The target is an ArsR family transcriptional regulator from a Candidatus Bathyarchaeota archaeon, possibly one domain of the full protein. Its sequence is: MVEVDKRMITSKIVDLLERKGPQSLENIHKALKKEIGELSRNELNRALMRMEIHGLVRVYRIPRGKHRVELA

The site spans a helix and neighbouring strands and loops. The binder is a nanobody with this starting sequence: QVQLQESGGGLVQAGGSLRLSCAASGRTFGIRGTGWFRQAPGTEREFVAAINWRRGITYYADSVKGRFTISIDKAKNTVYLQMNSLKPEDTAVYYCAAFVRDSSGRLQDYWGQGTQVTVSS

In silico complex, binder last:
Amino acid sequence: MVEVDKRMITSKIVDLLERKGPQSLENIHKALKKEIGELSRNELNRALMRMEIHGLVRVYRIPRGKHRVELA
Amino acid sequence: QVQLQESGGGLVQAGGSLRLSCAASGRTFGIRGTGWFRQAPGTEREFVAAINWRRGITYYADSVKGRFTISIDKAKNTVYLQMNSLKPEDTAVYYCAAFVRDSSGRLQDYWGQGTQVTVSS
């Protein structure tokens, strides 16, 4: 059984945002899933929530209940 | 360094409401946010809701949006979860969590002992 390291998820999100700038939640999920495989939307949401609370990212609501994420 | 005490759980009929409380004590000055998670027997602990204490930004799992509301009273170091329109699938142990930055700048998570919510059909 392969478990995804929480530090790896955080590191990958930071790397992605450094390379590509602000991204939608959907794009982050697609990109990370290609890199680390079994990443659920719930795991990603939990990681982003924790990162935003700690001040590592900013999360903005955009129309239709969607979210944009950028480095803080 | 942070202790969390949940309260407000119990048995409720489907369609009913409950309000959970979680009081934080200890070194609370480092709390950056709090949230609620839940776990039913045989399942993984599931994220429910969280709130950023500085910015007031709230987060909800899709399964609870529109039914649950998270809020805080910073003066009391207390986070609340108002649960309306409860369904049997909301039955779980609900855990409070605090997201803390310690004095060295490291990120620490603290957990309460949990409170049982049972929704009968």

The target's helix presents hydrophobic Met49 and Ile53 among the polar Asn45, Arg46, Arg50, Glu52 and His54, while its strands contribute Arg58, Val59 and His67. Numbering is sequential along each chain, not by an antibody scheme. All structures and outcomes here are computed predictions, not laboratory measurements. Each mutant is made from and compared with the baseline, the best design so far.

## Glycines at 32 and 52

The first mutant has glycine in place of both Arg32 (CDR1) and Asn52 (CDR2). Arg32 rests against target Ile53 and His54 and hydrogen-bonds to the Ile53 backbone; Asn52 bonds to target Glu52 and also meets Ile53. The pair is predicted to weaken binding greatly. No reliable pose emerges, plausibly because two polar anchors disappear together.

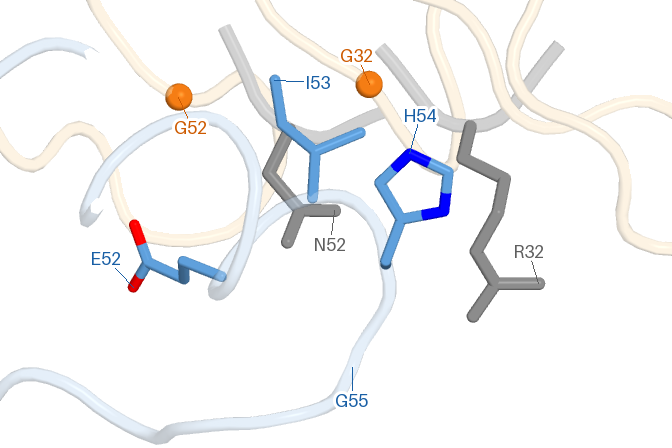
Glycines in place of Arg32 and Asn52 (old side chains gray, new residues orange), with target Glu52, Ile53 and His54 in blue. Here and below, any dashes link polar atoms that lie close in one sampled model; the text goes by what most predictions agree on, which may be fewer bonds.

## Isoleucine at 32, threonine at 57

Isoleucine in place of Arg32 accompanies threonine in place of Ile57, a CDR2 residue that grazes target Glu52 and Val59. The result is a predicted loss. The pose is uncertain, though isoleucine's inability to supply arginine's hydrogen bond may contribute.

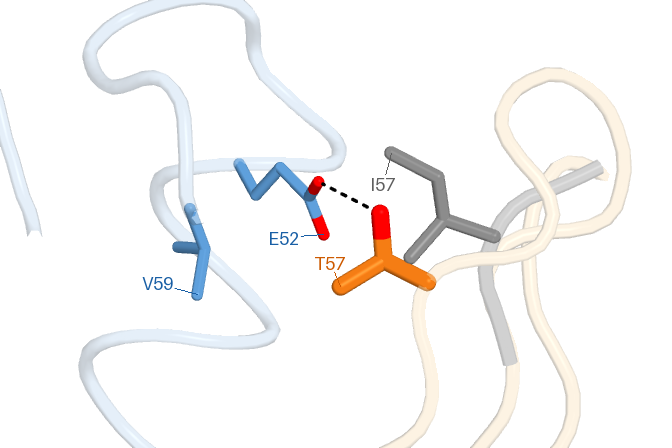
Threonine in place of Ile57, beside target Glu52 and Val59.

## Alanine at 33, leucine at 59

This mutant carries alanine in place of Gly33 (CDR1), which skims target Ile53, and leucine in place of Tyr59 (CDR2), which lies against target Met49 and hydrogen-bonds to Glu52. Predicted binding weakens sharply. The complex is not confidently modelled, and either crowding at 33 or the missing hydroxyl could be responsible.

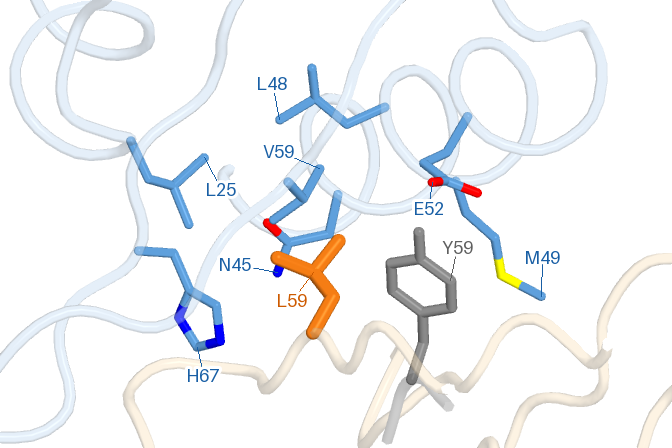
Leucine in place of Tyr59, near target Leu48, Met49 and Glu52.

## Leucine at 109

Binder Asp109, in CDR3, forms a salt bridge with target Arg50. Leucine in its place brings a large predicted loss. No dependable pose remains, probably because a hydrocarbon cannot balance the arginine's charge.

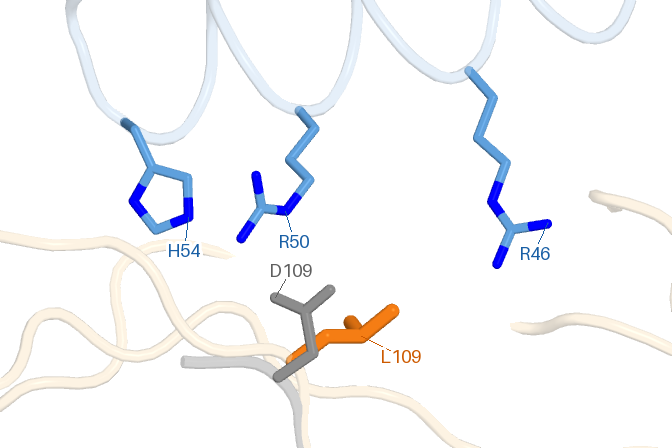
Leucine in place of Asp109, overlaid on the baseline pose near target Arg46, Arg50 and His54.

## Tyrosine at 109

Tyrosine in place of Asp109 offers target Arg50 a ring and a hydroxyl instead of a carboxylate. This too is predicted to weaken binding greatly. The placement is again uncertain, suggesting that the position needs aspartate's charge, its compactness, or both.

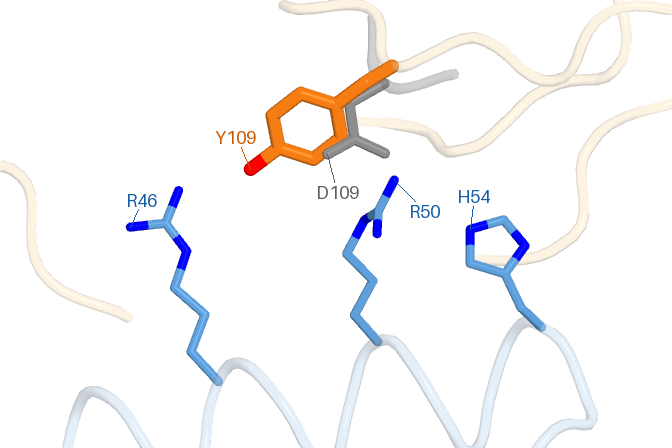
Tyrosine in place of Asp109, overlaid on the baseline pose near target Arg46, Arg50 and His54.

## Serine at 107

Binder Leu107, also in CDR3, leans on target His54. Serine in its place yields a predicted gain and enters the baseline. It only brushes target Arg50 and His54, while the binder's framework Phe47 gains contact with target Asn42. A smaller side chain may let the nanobody settle better along the helix.

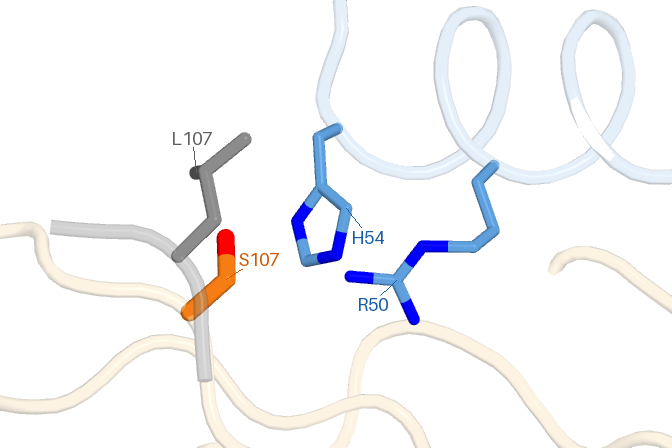
Serine in place of Leu107, beside target Arg50 and His54.

## Arginine at 59

Arginine in place of Tyr59 replaces the ring covering target Met49 and Glu52. A large predicted loss follows, with no settled pose. Although arginine could pair with the glutamate, its charge may suit the hydrophobic surface around Met49 poorly.

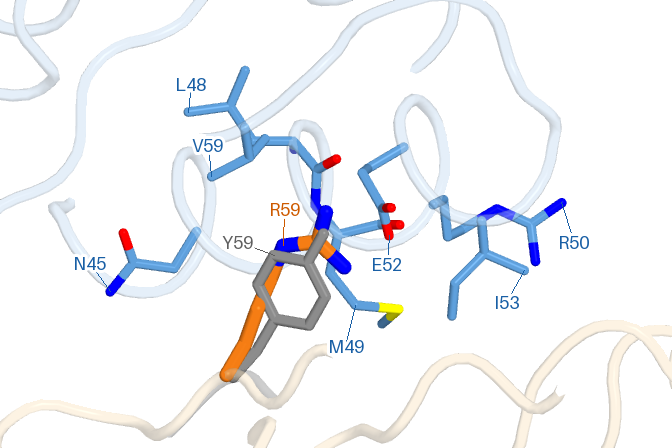
Arginine in place of Tyr59, overlaid on the baseline pose near target Leu48, Met49 and Glu52.

## Valine at 50

Binder Ala50, in CDR2, sits against target Met49. Valine in its place is predicted to weaken binding severely. The nanobody cannot be placed reliably, perhaps because a branched side chain crowds the methionine.

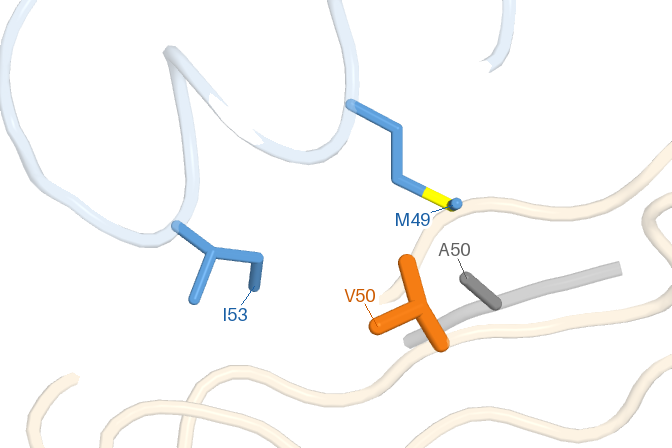
Valine in place of Ala50, beside target Met49 and Ile53.

## Lysine at 52, tyrosine at 99

Lysine in place of Asn52, the partner of target Glu52, comes with tyrosine in place of Phe99 (CDR3), which covers target Met49 and Ile53. The predicted loss is large and the pose unresolved. Lysine may be too long to keep the hydrogen bond, or the new hydroxyl may be buried unfavorably.

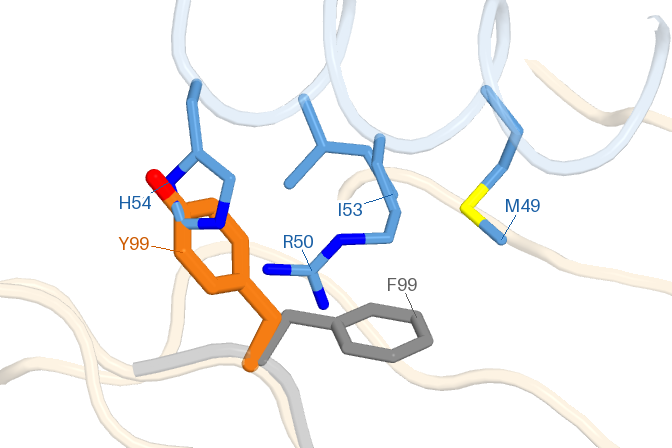
Tyrosine in place of Phe99, overlaid on the baseline pose near target Met49 and Ile53.

## Histidine at 33, glycine at 50

This mutant has histidine in place of Gly33, next to target Ile53, and glycine in place of Ala50, against target Met49. Predicted binding falls steeply. No trustworthy pose results; histidine may lack room, but the swaps are not separated here.

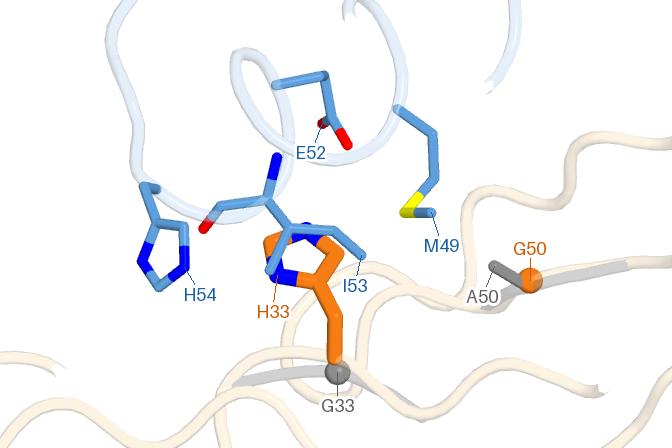
Histidine in place of Gly33 and glycine in place of Ala50, overlaid on the baseline pose near target Met49 and Ile53.

## Tyrosine at 32, tryptophan at 106

Tyrosine in place of Arg32, which bonds to the target's Ile53 backbone, joins tryptophan in place of Arg106, a CDR3 residue without persistent target contact. Together they produce a large predicted loss. The pose is uncertain, with position 32 the likelier cause because it engages the target directly.

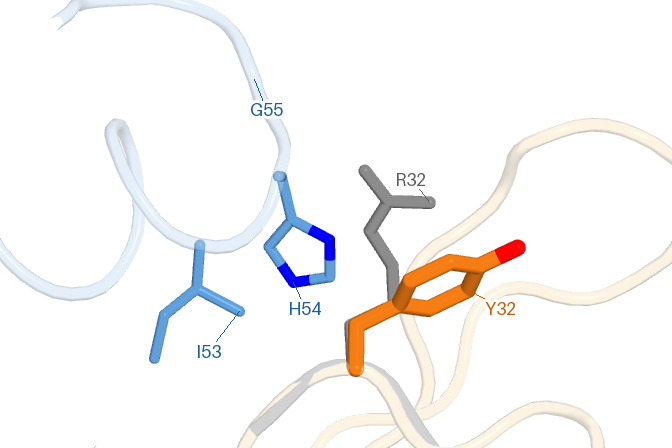
Tyrosine in place of Arg32, overlaid on the baseline pose near target Ile53, His54 and Gly55.

## Phenylalanine at 32

Phenylalanine in place of Arg32 is a lone swap at the contact with target Ile53 and His54. It is predicted to weaken binding greatly, and leaves no convincing pose. A ring apparently cannot substitute for arginine's hydrogen bond to the backbone.

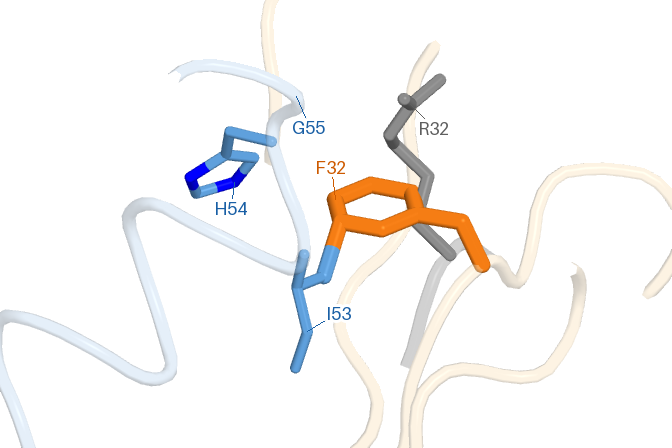
Phenylalanine in place of Arg32, beside target Ile53, His54 and Gly55.

## Glycine at 50, leucine at 59

Glycine in place of Ala50 and leucine in place of Tyr59 alter two neighbours of target Met49, the second also bonded to target Glu52. The combination is predicted to strengthen binding greatly and becomes the baseline.

Leu59 nestles against target Leu48, Met49 and His67, while Gly50 only skims Met49. Binder Phe47 gains contact with target Asn45, binder Ile57 with target Val59, and binder Asn52 bonds to the target's Glu52 backbone, although Phe99 leaves Met49. The smaller residues probably let CDR2 fit closer, but neither can be credited alone. Each appeared earlier in a predicted loss alongside a swap of Gly33, which casts suspicion on that position.

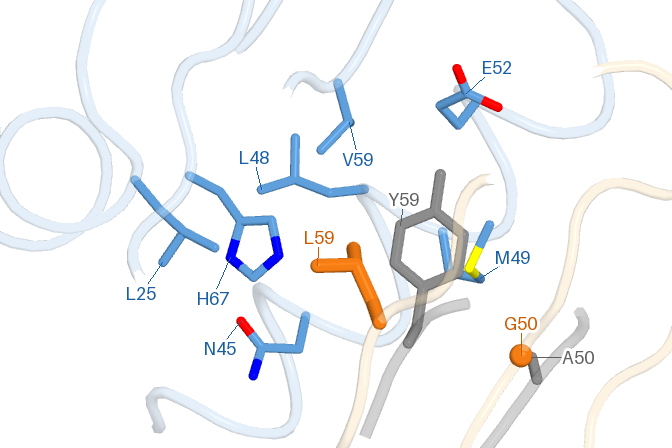
Leucine in place of Tyr59 and glycine in place of Ala50, near target Leu48, Met49 and His67.

## Glycine at 55

Binder Arg55, in CDR2, now forms a salt bridge with target Glu52 while lying against the like-charged target Arg58. Glycine in its place causes a large predicted loss, with no clear pose. The bridge and packing seem to outweigh any repulsion.

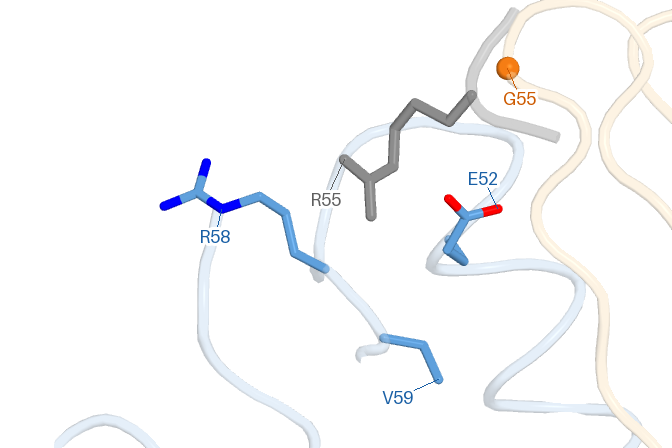
Glycine in place of Arg55, beside target Glu52, Arg58 and Val59.

## Serines at 34 and 58

Serine goes in place of both Thr34 (CDR1), which grazes target Ile53, and Thr58 (CDR2), which grazes target Met49 and His67. The mutant shows a predicted gain, and both swaps are carried forward. The same faint contacts persist and do not explain it.

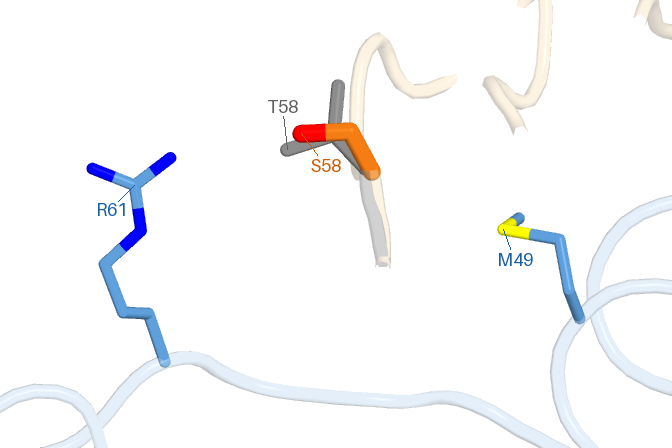
Serine in place of Thr58, near target Met49 and Arg61.

## Glutamate at 99

Glutamate in place of Phe99 puts a charge where a ring meets target Ile53. The swap is predicted to weaken binding. Glu99 forms a salt bridge with target Arg50 and a hydrogen bond with target His54, but these presumably fail to repay the lost hydrophobic contact and the cost of stripping water from a carboxylate.

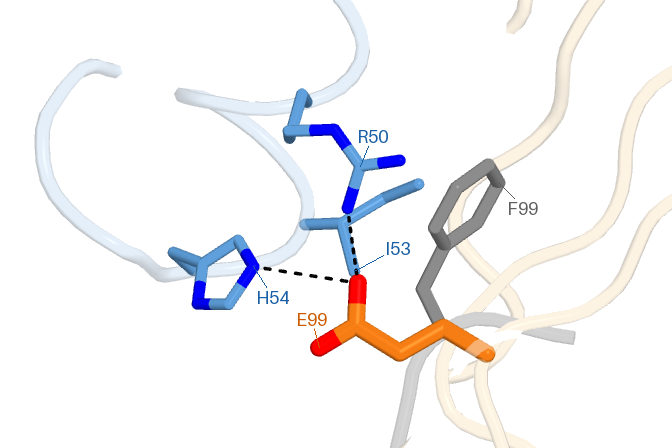
Glutamate in place of Phe99, beside target Arg50, Ile53 and His54.

## Arginine at 33

Arginine in place of Gly33 adds a long side chain beside target Ile53. The predicted loss is large, and no reliable pose survives. Together with the alanine and histidine mutants, this suggests there is little room for a side chain here.

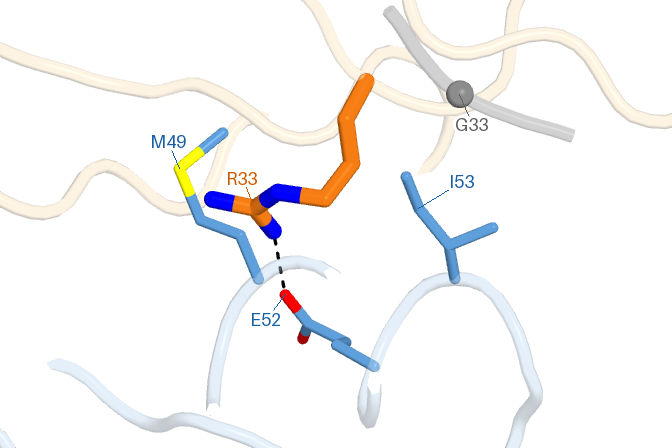
Arginine in place of Gly33, near target Met49, Glu52 and Ile53.

## Valine at 51

Valine in place of Ile51 shortens a CDR2 residue in marginal contact with target Met49 and Ile53. Predicted binding is essentially unchanged, so the baseline stands. Valine remains peripheral, and a new hydrogen bond from binder Arg101 to target His54 brings no evident benefit.

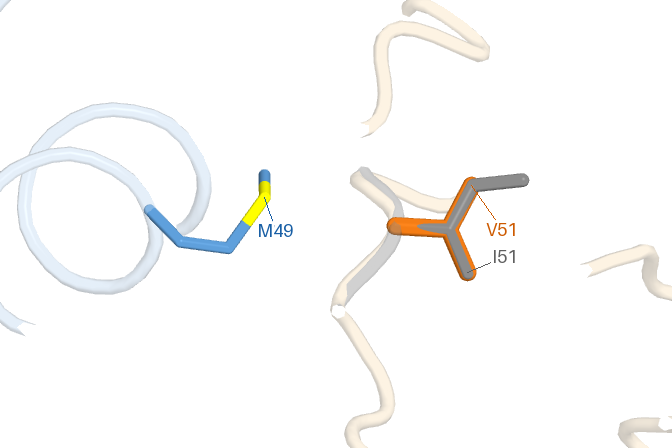
Valine in place of Ile51, near target Met49.

## The resulting design

The best design combines Ser34, Gly50, Ser58, Leu59 and Ser107, with a confidently modelled interface and a large predicted gain over the start. Its sequence is: QVQLQESGGGLVQAGGSLRLSCAASGRTFGIRGSGWFRQAPGTEREFVAGINWRRGISLYADSVKGRFTISIDKAKNTVYLQMNSLKPEDTAVYYCAAFVRDSSGRSQDYWGQGTQVTVSS

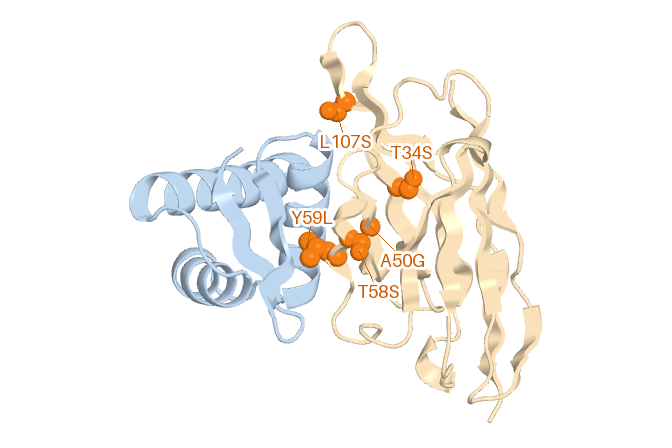
The final complex, with the target pale blue, the binder pale orange and side chains that differ from the start as orange spheres.

The predictions favor a close hydrophobic fit to the target's helix. Binder Leu59 covers target Leu48 and Met49, binder Phe99 covers target Ile53, and the framework's Phe37 and Phe47 lie against target Arg46. Binder Ile57 extends this surface to target Val59. Small residues are favored nearby: glycine at 33, serine at 107, glycine at 50 together with leucine at 59, and the serine pair at 34 and 58.

Around this core, the predictions favor matched polar partners: binder Arg32 for the target's Ile53 backbone, Asn52 and Arg55 for target Glu52, and Asp109 for target Arg50. They disfavor removing these anchors, adding bulk at binder positions 33 or 50, and introducing charge at 59 or 99, even where it creates a new salt bridge.